Client: My target is a bacterial KTSC domain-containing protein: MIVKFKGNSLGYSDLSEDQLYCVIGIEADHFRLLNDSGKPYLYPPEGFDIVDPREPEDWINQFGENGERYSYPGPLNQVGFFEDFFDRKHQQVSMFWRIVNRNLSKAA

The starting nanobody, numbered sequentially, is: QVQLVESGGGLVRTGGSLRLSCAASGSLSGVFLMKWYRQAPGLQREWIATIINRYYSLYASSVEGRFTGSRENEETVYLYLNNLEPEDTAVYYCEVVDVDTDEDYWGQGTQVTVSS

Predicted starting complex, target first:
Amino acid sequence: MIVKFKGNSLGYSDLSEDQLYCVIGIEADHFRLLNDSGKPYLYPPEGFDIVDPREPEDWINQFGENGERYSYPGPLNQVGFFEDFFDRKHQQVSMFWRIVNRNLSKAA
Amino acid sequence: QVQLVESGGGLVRTGGSLRLSCAASGSLSGVFLMKWYRQAPGLQREWIATIINRYYSLYASSVEGRFTGSRENEETVYLYLNNLEPEDTAVYYCEVVDVDTDEDYWGQGTQVTVSS
Repeated sequence: MIVKFKGNSLGYSDLSEDQLYCVIGIEADHFRLLNDSGKPYLYPPEGFDIVDPREPEDWINQFGENGERYSYPGPLNQVGFFEDFFDRKHQQVSMFWRIVNRNLSKAA
Repeated sequence: QVQLVESGGGLVRTGGSLRLSCAASGSLSGVFLMKWYRQAPGLQREWIATIINRYYSLYASSVEGRFTGSRENEETVYLYLNNLEPEDTAVYYCEVVDVDTDEDYWGQGTQVTVSS
């Protein structure tokens, strides 16, 4: 899935207007993508235009109690994975970059 | 300890091209984010590129389509500057971020000067 950032009317200084971003997962209906600093942050979908709606084949879809969407590659879809990643736990950081680097190479 | 060395800067005419390189002289084990910045006189340092891997990089809108990053290996990255304009005149810096340790390394910069 490729999205285009509409512009800084939403105040995201870590995103560039009209820059294409590869969505690496969906969490509670928010896009997770690598920002201009290379950080895998969550952004609301309203700030983007969908340029390519095709989703990676390795995504596993899950839904919360209110129907909110969660979609990641299986190893990234574990409860607490991103909490551990942002705490810089070695296993999660290594797994994240291995999978994301592979998927970003396919999106090119 | 990691030392970064930028090179490839110089004087070119408008419309010219340069290749900048950023080479690490120490051991860079693991995964690294490699980024390019520039600073023109009297302005704030500006982010221009984040090189994720061989196939995926992000660019500031001011350089999109003109600048191309290339990651040679774990220790060297290039930035190809094409169709240079006087507004591209700046000191260009590379940054390496070790994603495991969150350690941040900067080079000393390389001057790019574009004459009209």

Consultant: All the structures and binding effects here are computed predictions rather than measurements.

Client: Does isoleucine in place of the binder's Ser57, in CDR2, do anything to predicted binding?

Consultant: Yes, it greatly strengthens predicted binding, and becomes the reference. Neither side chain steadily touches the target. The binder's Tyr56 gains contact with target Leu34, while its Trp47 loses a hydrogen bond to the target's Asp36 backbone. Isoleucine may stabilise the local strand, but the contacts don't explain so large a gain.

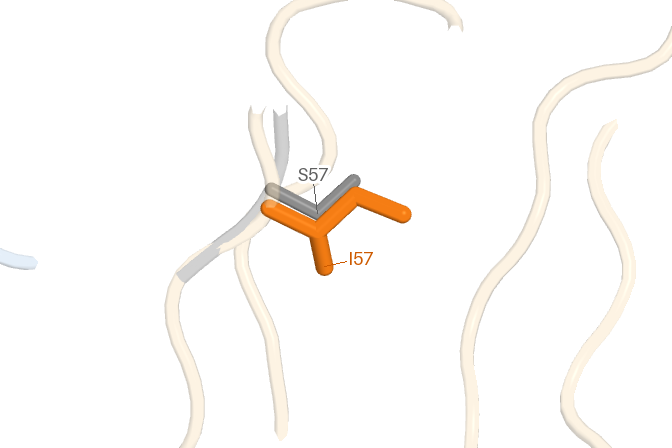
Isoleucine in place of Ser57, with the old side chain gray and the new one orange; target residues, blue in these close-ups, are too distant to appear. The close-ups each come from a single predicted structure, whose polar contacts are dashed; some don't hold up in repeat predictions, and the text doesn't count them.

Client: Would phenylalanine in place of Val31, in CDR1, be a gain or a loss?

Consultant: A predicted gain, so it joins the reference. Both residues rest against the target's Trp97, and an aromatic ring probably covers that broad indole better. The binder's Tyr56 loses its contact with Leu34.

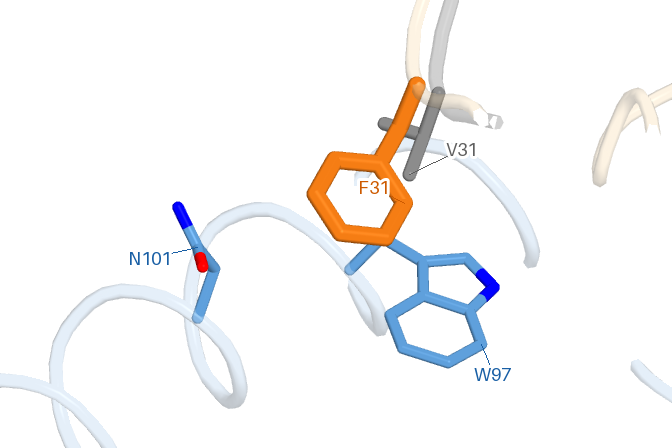
Phenylalanine in place of Val31, beside target Trp97 and Asn101.

Client: Before I order isoleucine in place of Val99, in CDR3, is it expected to hurt binding?

Consultant: Yes, predicted binding suffers, so valine stays. Both touch the target's Trp97. The extra carbon brings no new partner and may crowd the site.

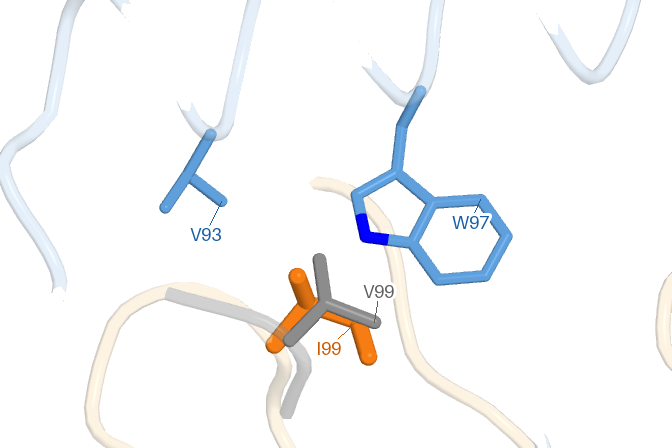
Isoleucine in place of Val99, beside target Val93 and Trp97.

Client: Relative to the reference, would lysine in place of Leu58, in CDR2, be expected to raise or lower binding?

Consultant: The prediction is that it lowers it. Lysine keeps leucine's contacts with target Gln19 and Tyr21 and adds a hydrogen bond to the Leu20 backbone. Elsewhere, the binder's Tyr56 regains target Leu34 and its Asp100 bonds to His90, but its Ser61 loses a bond to the Glu17 backbone. Partly burying a charge may cost more than the new bonds repay.

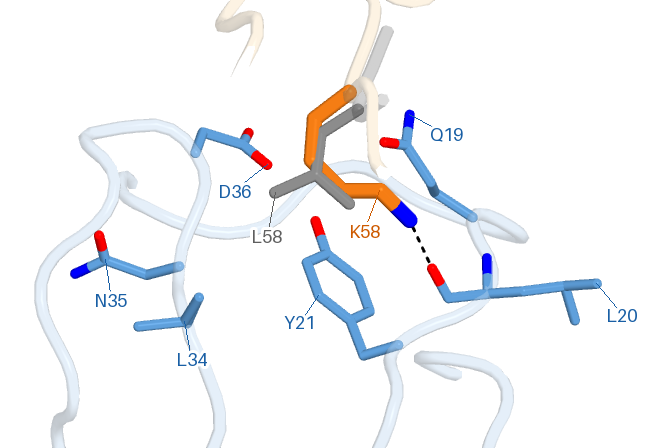
Lysine in place of Leu58, near target Gln19, Leu20 and Tyr21.

Client: Good or bad for modelled binding: isoleucine in place of Leu58?

Consultant: Bad, by prediction. It keeps target Gln19 and Tyr21 and also reaches Leu34 and Asp36, while the binder's Glu64 gains a hydrogen bond to Gln19. Since isoleucine is just as nonpolar as leucine, the position of its branch may be the problem.

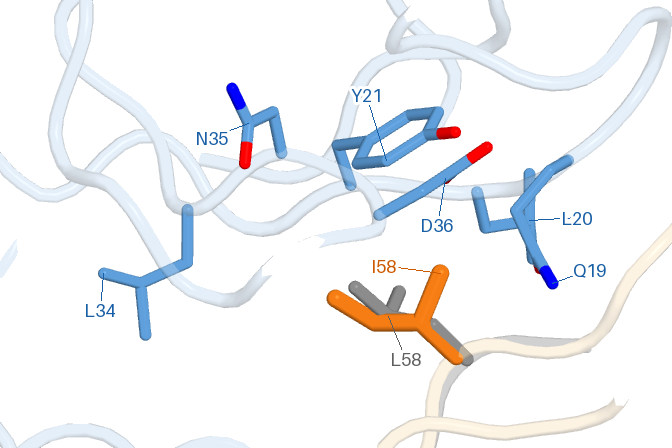
Isoleucine in place of Leu58, among target Gln19, Tyr21, Leu34 and Asp36.

Client: Explain what arginine in place of Leu58 does.

Consultant: It impairs modelled binding. Arginine keeps target Gln19 and bonds to the Leu20 backbone, but gives up Tyr21. The binder's Val99 picks up target Val93, while the Ser61 bond to Glu17 disappears again. A long, charged chain seems a poor replacement for leucine's compact fit.

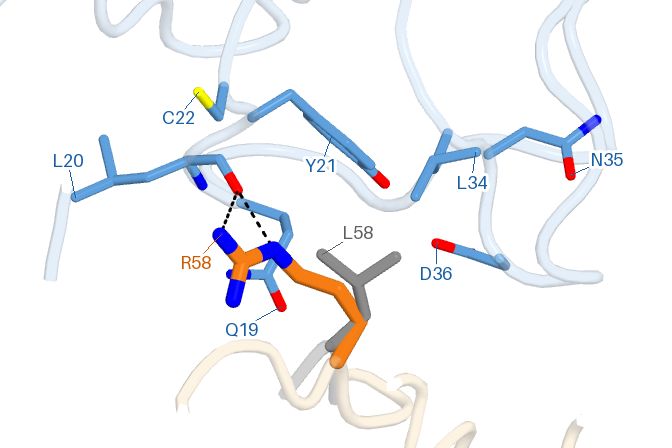
Arginine in place of Leu58, near target Gln19, Leu20 and Tyr21.

Client: Do tyrosine in place of Phe31 and threonine in place of Leu58, together, do anything?

Consultant: Yes, they sharply weaken predicted binding, so the reference stands. Tyrosine touches target Asn101 as well as Trp97. Threonine keeps Gln19 and Tyr21 and hydrogen-bonds to Asp36, and the binder's Ile52 and Tyr56 gain packing too. These additions don't explain the drop. Earlier rounds make me suspect position 58, but neither substitution is isolated.

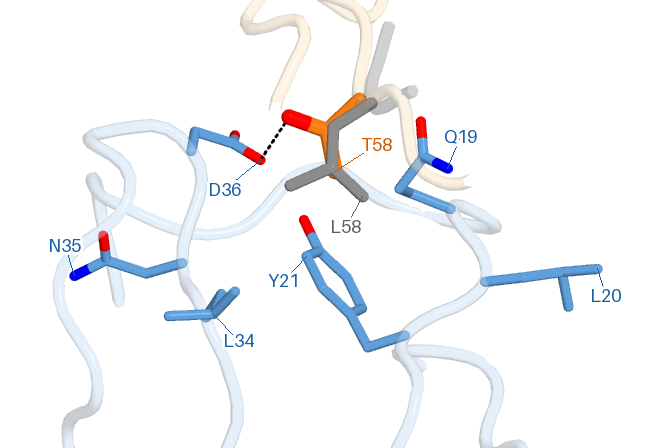
Threonine in place of Leu58, near target Gln19, Tyr21 and Asp36.

Client: Would isoleucine in place of Leu33, in CDR1, with leucine in place of Asp100, in CDR3, be a gain or a loss?

Consultant: A computed gain, and both enter the reference. Position 33 keeps target Trp97 but lets go of Gly38. Asp100 only grazes the target's Arg88, His90 and Val93, whereas leucine settles against Val93 and Ser94 on the helix. The binder's Tyr56 also regains Leu34. Better helix coverage could contribute, but I can't divide the credit.

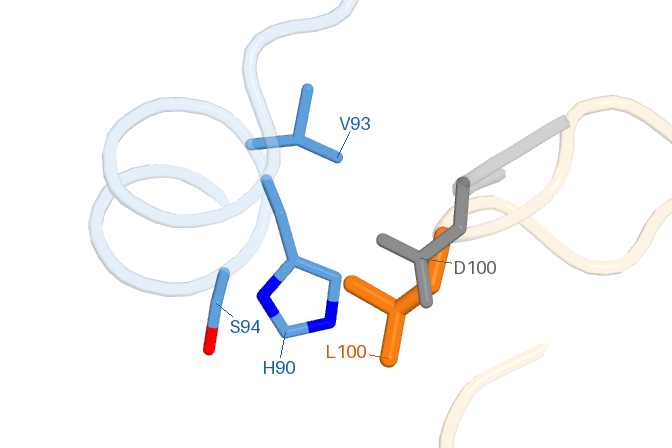
Leucine in place of Asp100, beside target His90, Val93 and Ser94.

Client: Before I order serine in place of Asp104, in CDR3, does it hurt?

Consultant: No, it's predicted to be essentially neutral, and aspartate stays. Neither has a lasting target contact, which is probably why removing the charge matters little.

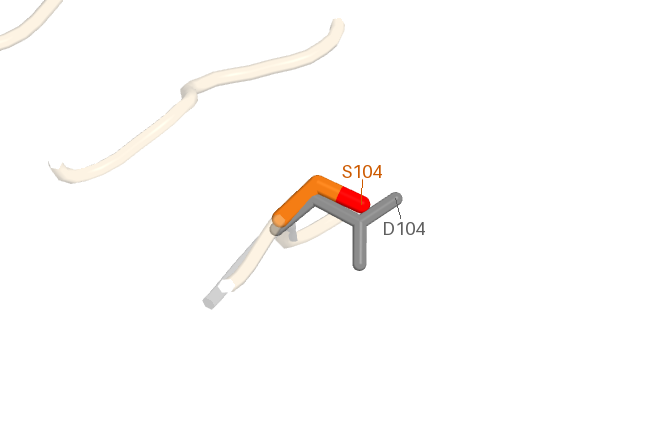
Serine in place of Asp104, with no target residue close enough to draw.

Client: Would tryptophan in place of Tyr56, in CDR2, be predicted to raise or lower binding?

Consultant: I'd expect it to lower it. Tyrosine lies against target Cys22, Leu34 and Leu104 and hydrogen-bonds to the Cys22 backbone. Tryptophan keeps the Cys22 and Leu104 packing and reaches Ile2 and Tyr21, but loses Leu34 and the hydrogen bond. The site appears to suit a ring tipped with a hydroxyl better than a larger one.

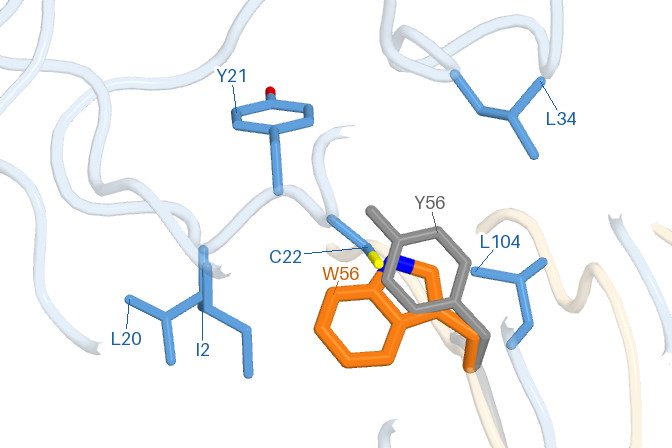
Tryptophan in place of Tyr56, among target Ile2, Tyr21, Cys22, Leu34 and Leu104.

Client: Good or bad: asparagine in place of Thr50, in CDR2?

Consultant: Very bad, in the predictions. Both hydrogen-bond to the target's Asp36 backbone, and the binder's Asn53 even gains a bond to Ser105, so the contacts don't account for it. Threonine's branched shape may support the strand or fit this loop better.

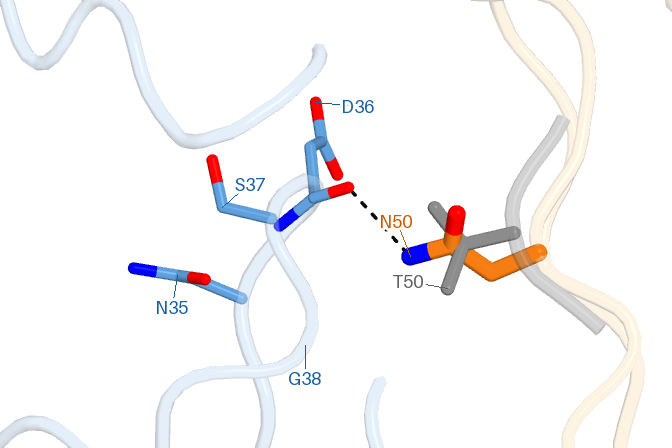
Asparagine in place of Thr50, beside the target loop around Asp36 and Ser37.

Client: Explain what glutamate in place of Leu100 does.

Consultant: It leaves predicted binding about unchanged, so leucine stays. Packing against target Val93 and Ser94 gives way to a hydrogen bond with His90. The trade seems even, suggesting this position needn't be nonpolar.

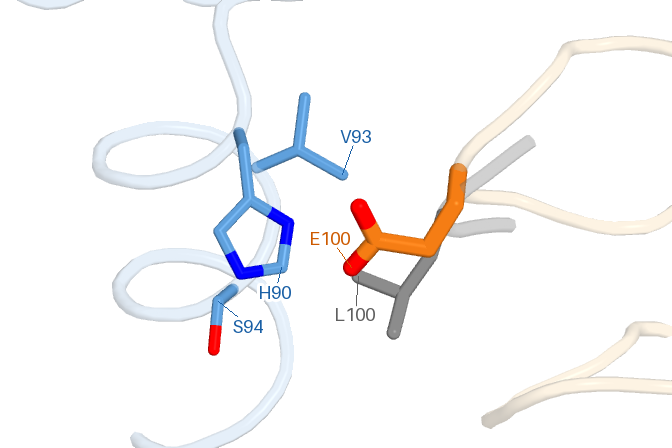
Glutamate in place of Leu100, beside target His90, Val93 and Ser94.

Client: Does proline in place of Leu58 do anything?

Consultant: Yes, it severely weakens modelled binding. Proline keeps target Gln19 but loses Tyr21. The binder's Ile33 gains Gly38 and its Tyr56 bonds to the Leu34 backbone, without making up the loss. Proline lacks a backbone NH and restricts the chain, so it may distort this strand too.

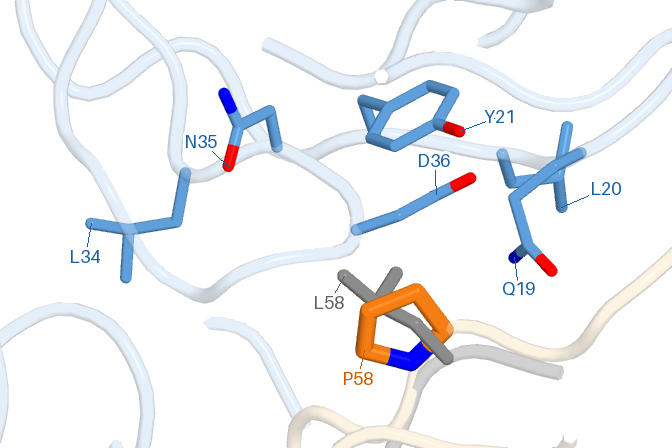
Proline in place of Leu58, near target Gln19 and Tyr21.

Client: Would methionine in place of Tyr55, in CDR2, be a gain or a loss?

Consultant: Neither, as computed, and tyrosine stays. Both lie against Ser105 and Ala108 at the target's C-terminal end, where a flexible nonpolar chain apparently serves as well as a ring.

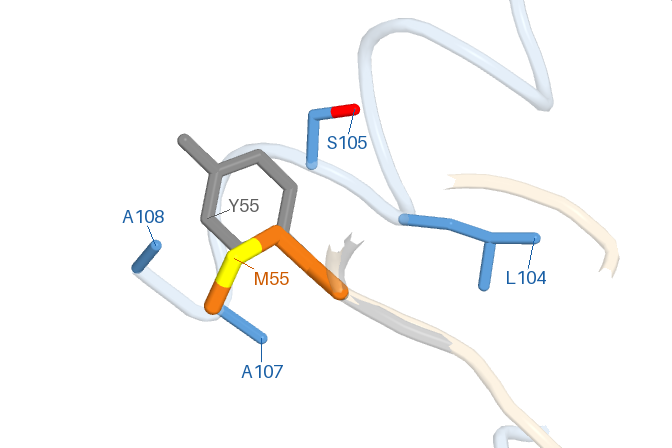
Methionine in place of Tyr55, beside target Ser105 and Ala108.

Client: Before I order tyrosine in place of Asn53, in CDR2, does it hurt?

Consultant: Yes, binding is expected to suffer. Asparagine hydrogen-bonds to the target's Asn101, whereas tyrosine only leans on it. The binder's Ile33 gains Gly38, but the lost pairing of two amides probably matters more.

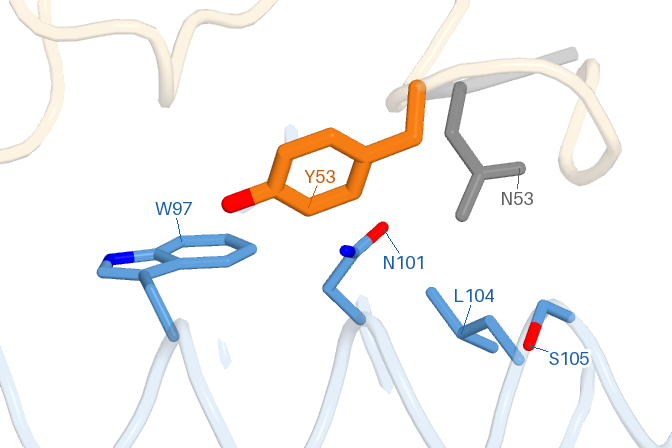
Tyrosine in place of Asn53, near target Trp97, Asn101 and Ser105.

Client: Would glutamate in place of Gly30, in CDR1, with alanine in place of Val99, be expected to raise or lower binding?

Consultant: Neither; predicted binding holds about level, and the pair isn't kept. Position 30 makes no stable contact either way, and alanine still reaches target Trp97. Position 99 may tolerate shrinking better than growing, though the two substitutions could offset each other.

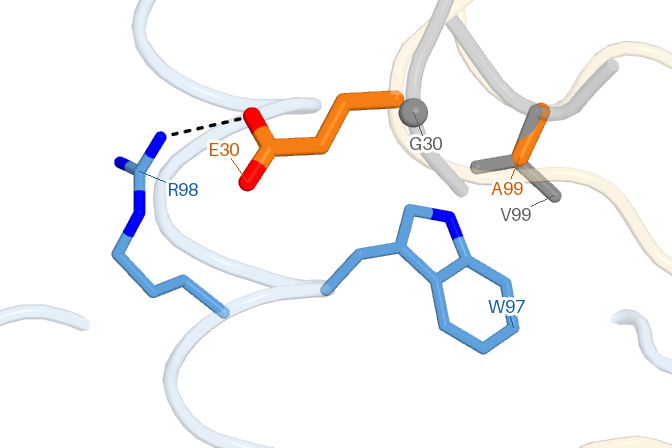
Alanine in place of Val99 and glutamate in place of Gly30, with target Trp97 and Arg98.

Client: Good or bad: phenylalanine in place of Leu100?

Consultant: Neither, by prediction, so leucine remains. The ring keeps target Val93 and Ser94 and adds His90, while the binder's Ile33 picks up Gly38. As with glutamate, this spot seems permissive.

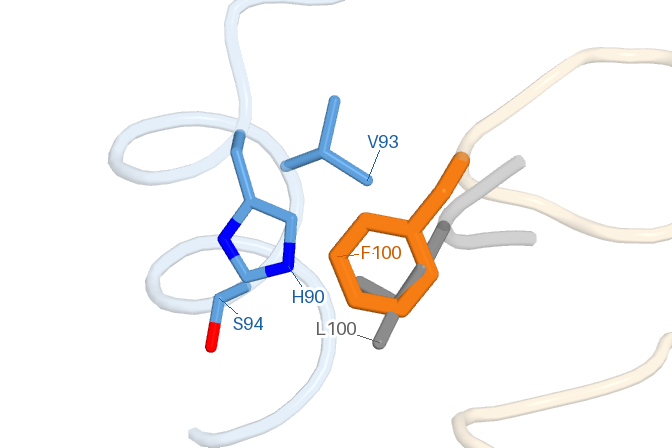
Phenylalanine in place of Leu100, beside target His90, Val93 and Ser94.

Client: Which design comes out best overall?

Consultant: The one carrying Phe31, Ile33, Ile57 and Leu100. It is predicted to bind far better than the start, with a confidently modelled interface: QVQLVESGGGLVRTGGSLRLSCAASGSLSGFFIMKWYRQAPGLQREWIATIINRYYILYASSVEGRFTGSRENEETVYLYLNNLEPEDTAVYYCEVVDVLTDEDYWGQGTQVTVSS

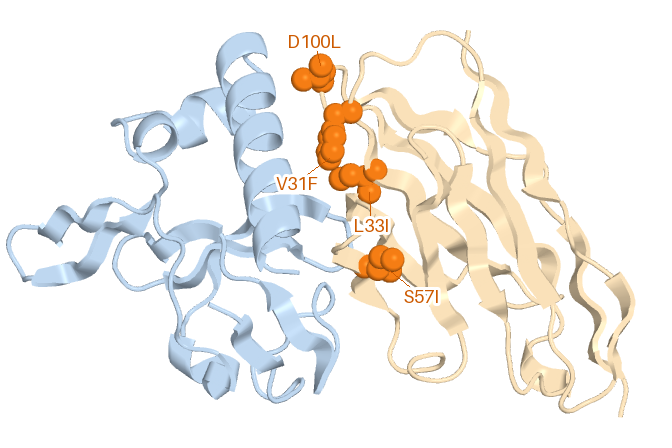
The final complex, with the target pale blue, the binder pale orange and the side chains that differ from the start as orange spheres.

Client: So what does this target want from a binder?

Consultant: The predictions favor nonpolar cover for the target's Trp97, supplied by an aromatic Phe31, Ile33 and a small residue such as Val99. In CDR2, they favor Leu58 against target Gln19 and Tyr21, and isoleucine at 57 despite its lack of direct contact. They also favor precise hydrogen bonds: binder Tyr56 to the Cys22 backbone, Thr50 to the Asp36 backbone and Asn53 to Asn101.

Other modelled contacts go untested. The binder's Lys35 bonds to the Ser37 backbone and its Tyr59 backbone to Gln19. Its Trp47 and Ile52 rest on Asp36 and Leu34, and its Asp102 forms salt bridges with Lys39 and Arg88.

Binder positions 55, 100 and 104 look tolerant. The predictions argue against charge, proline or altered branching at 58, asparagine at 50, and extra bulk at 53, 56 or 99. Added contacts alone are an unreliable guide on this surface.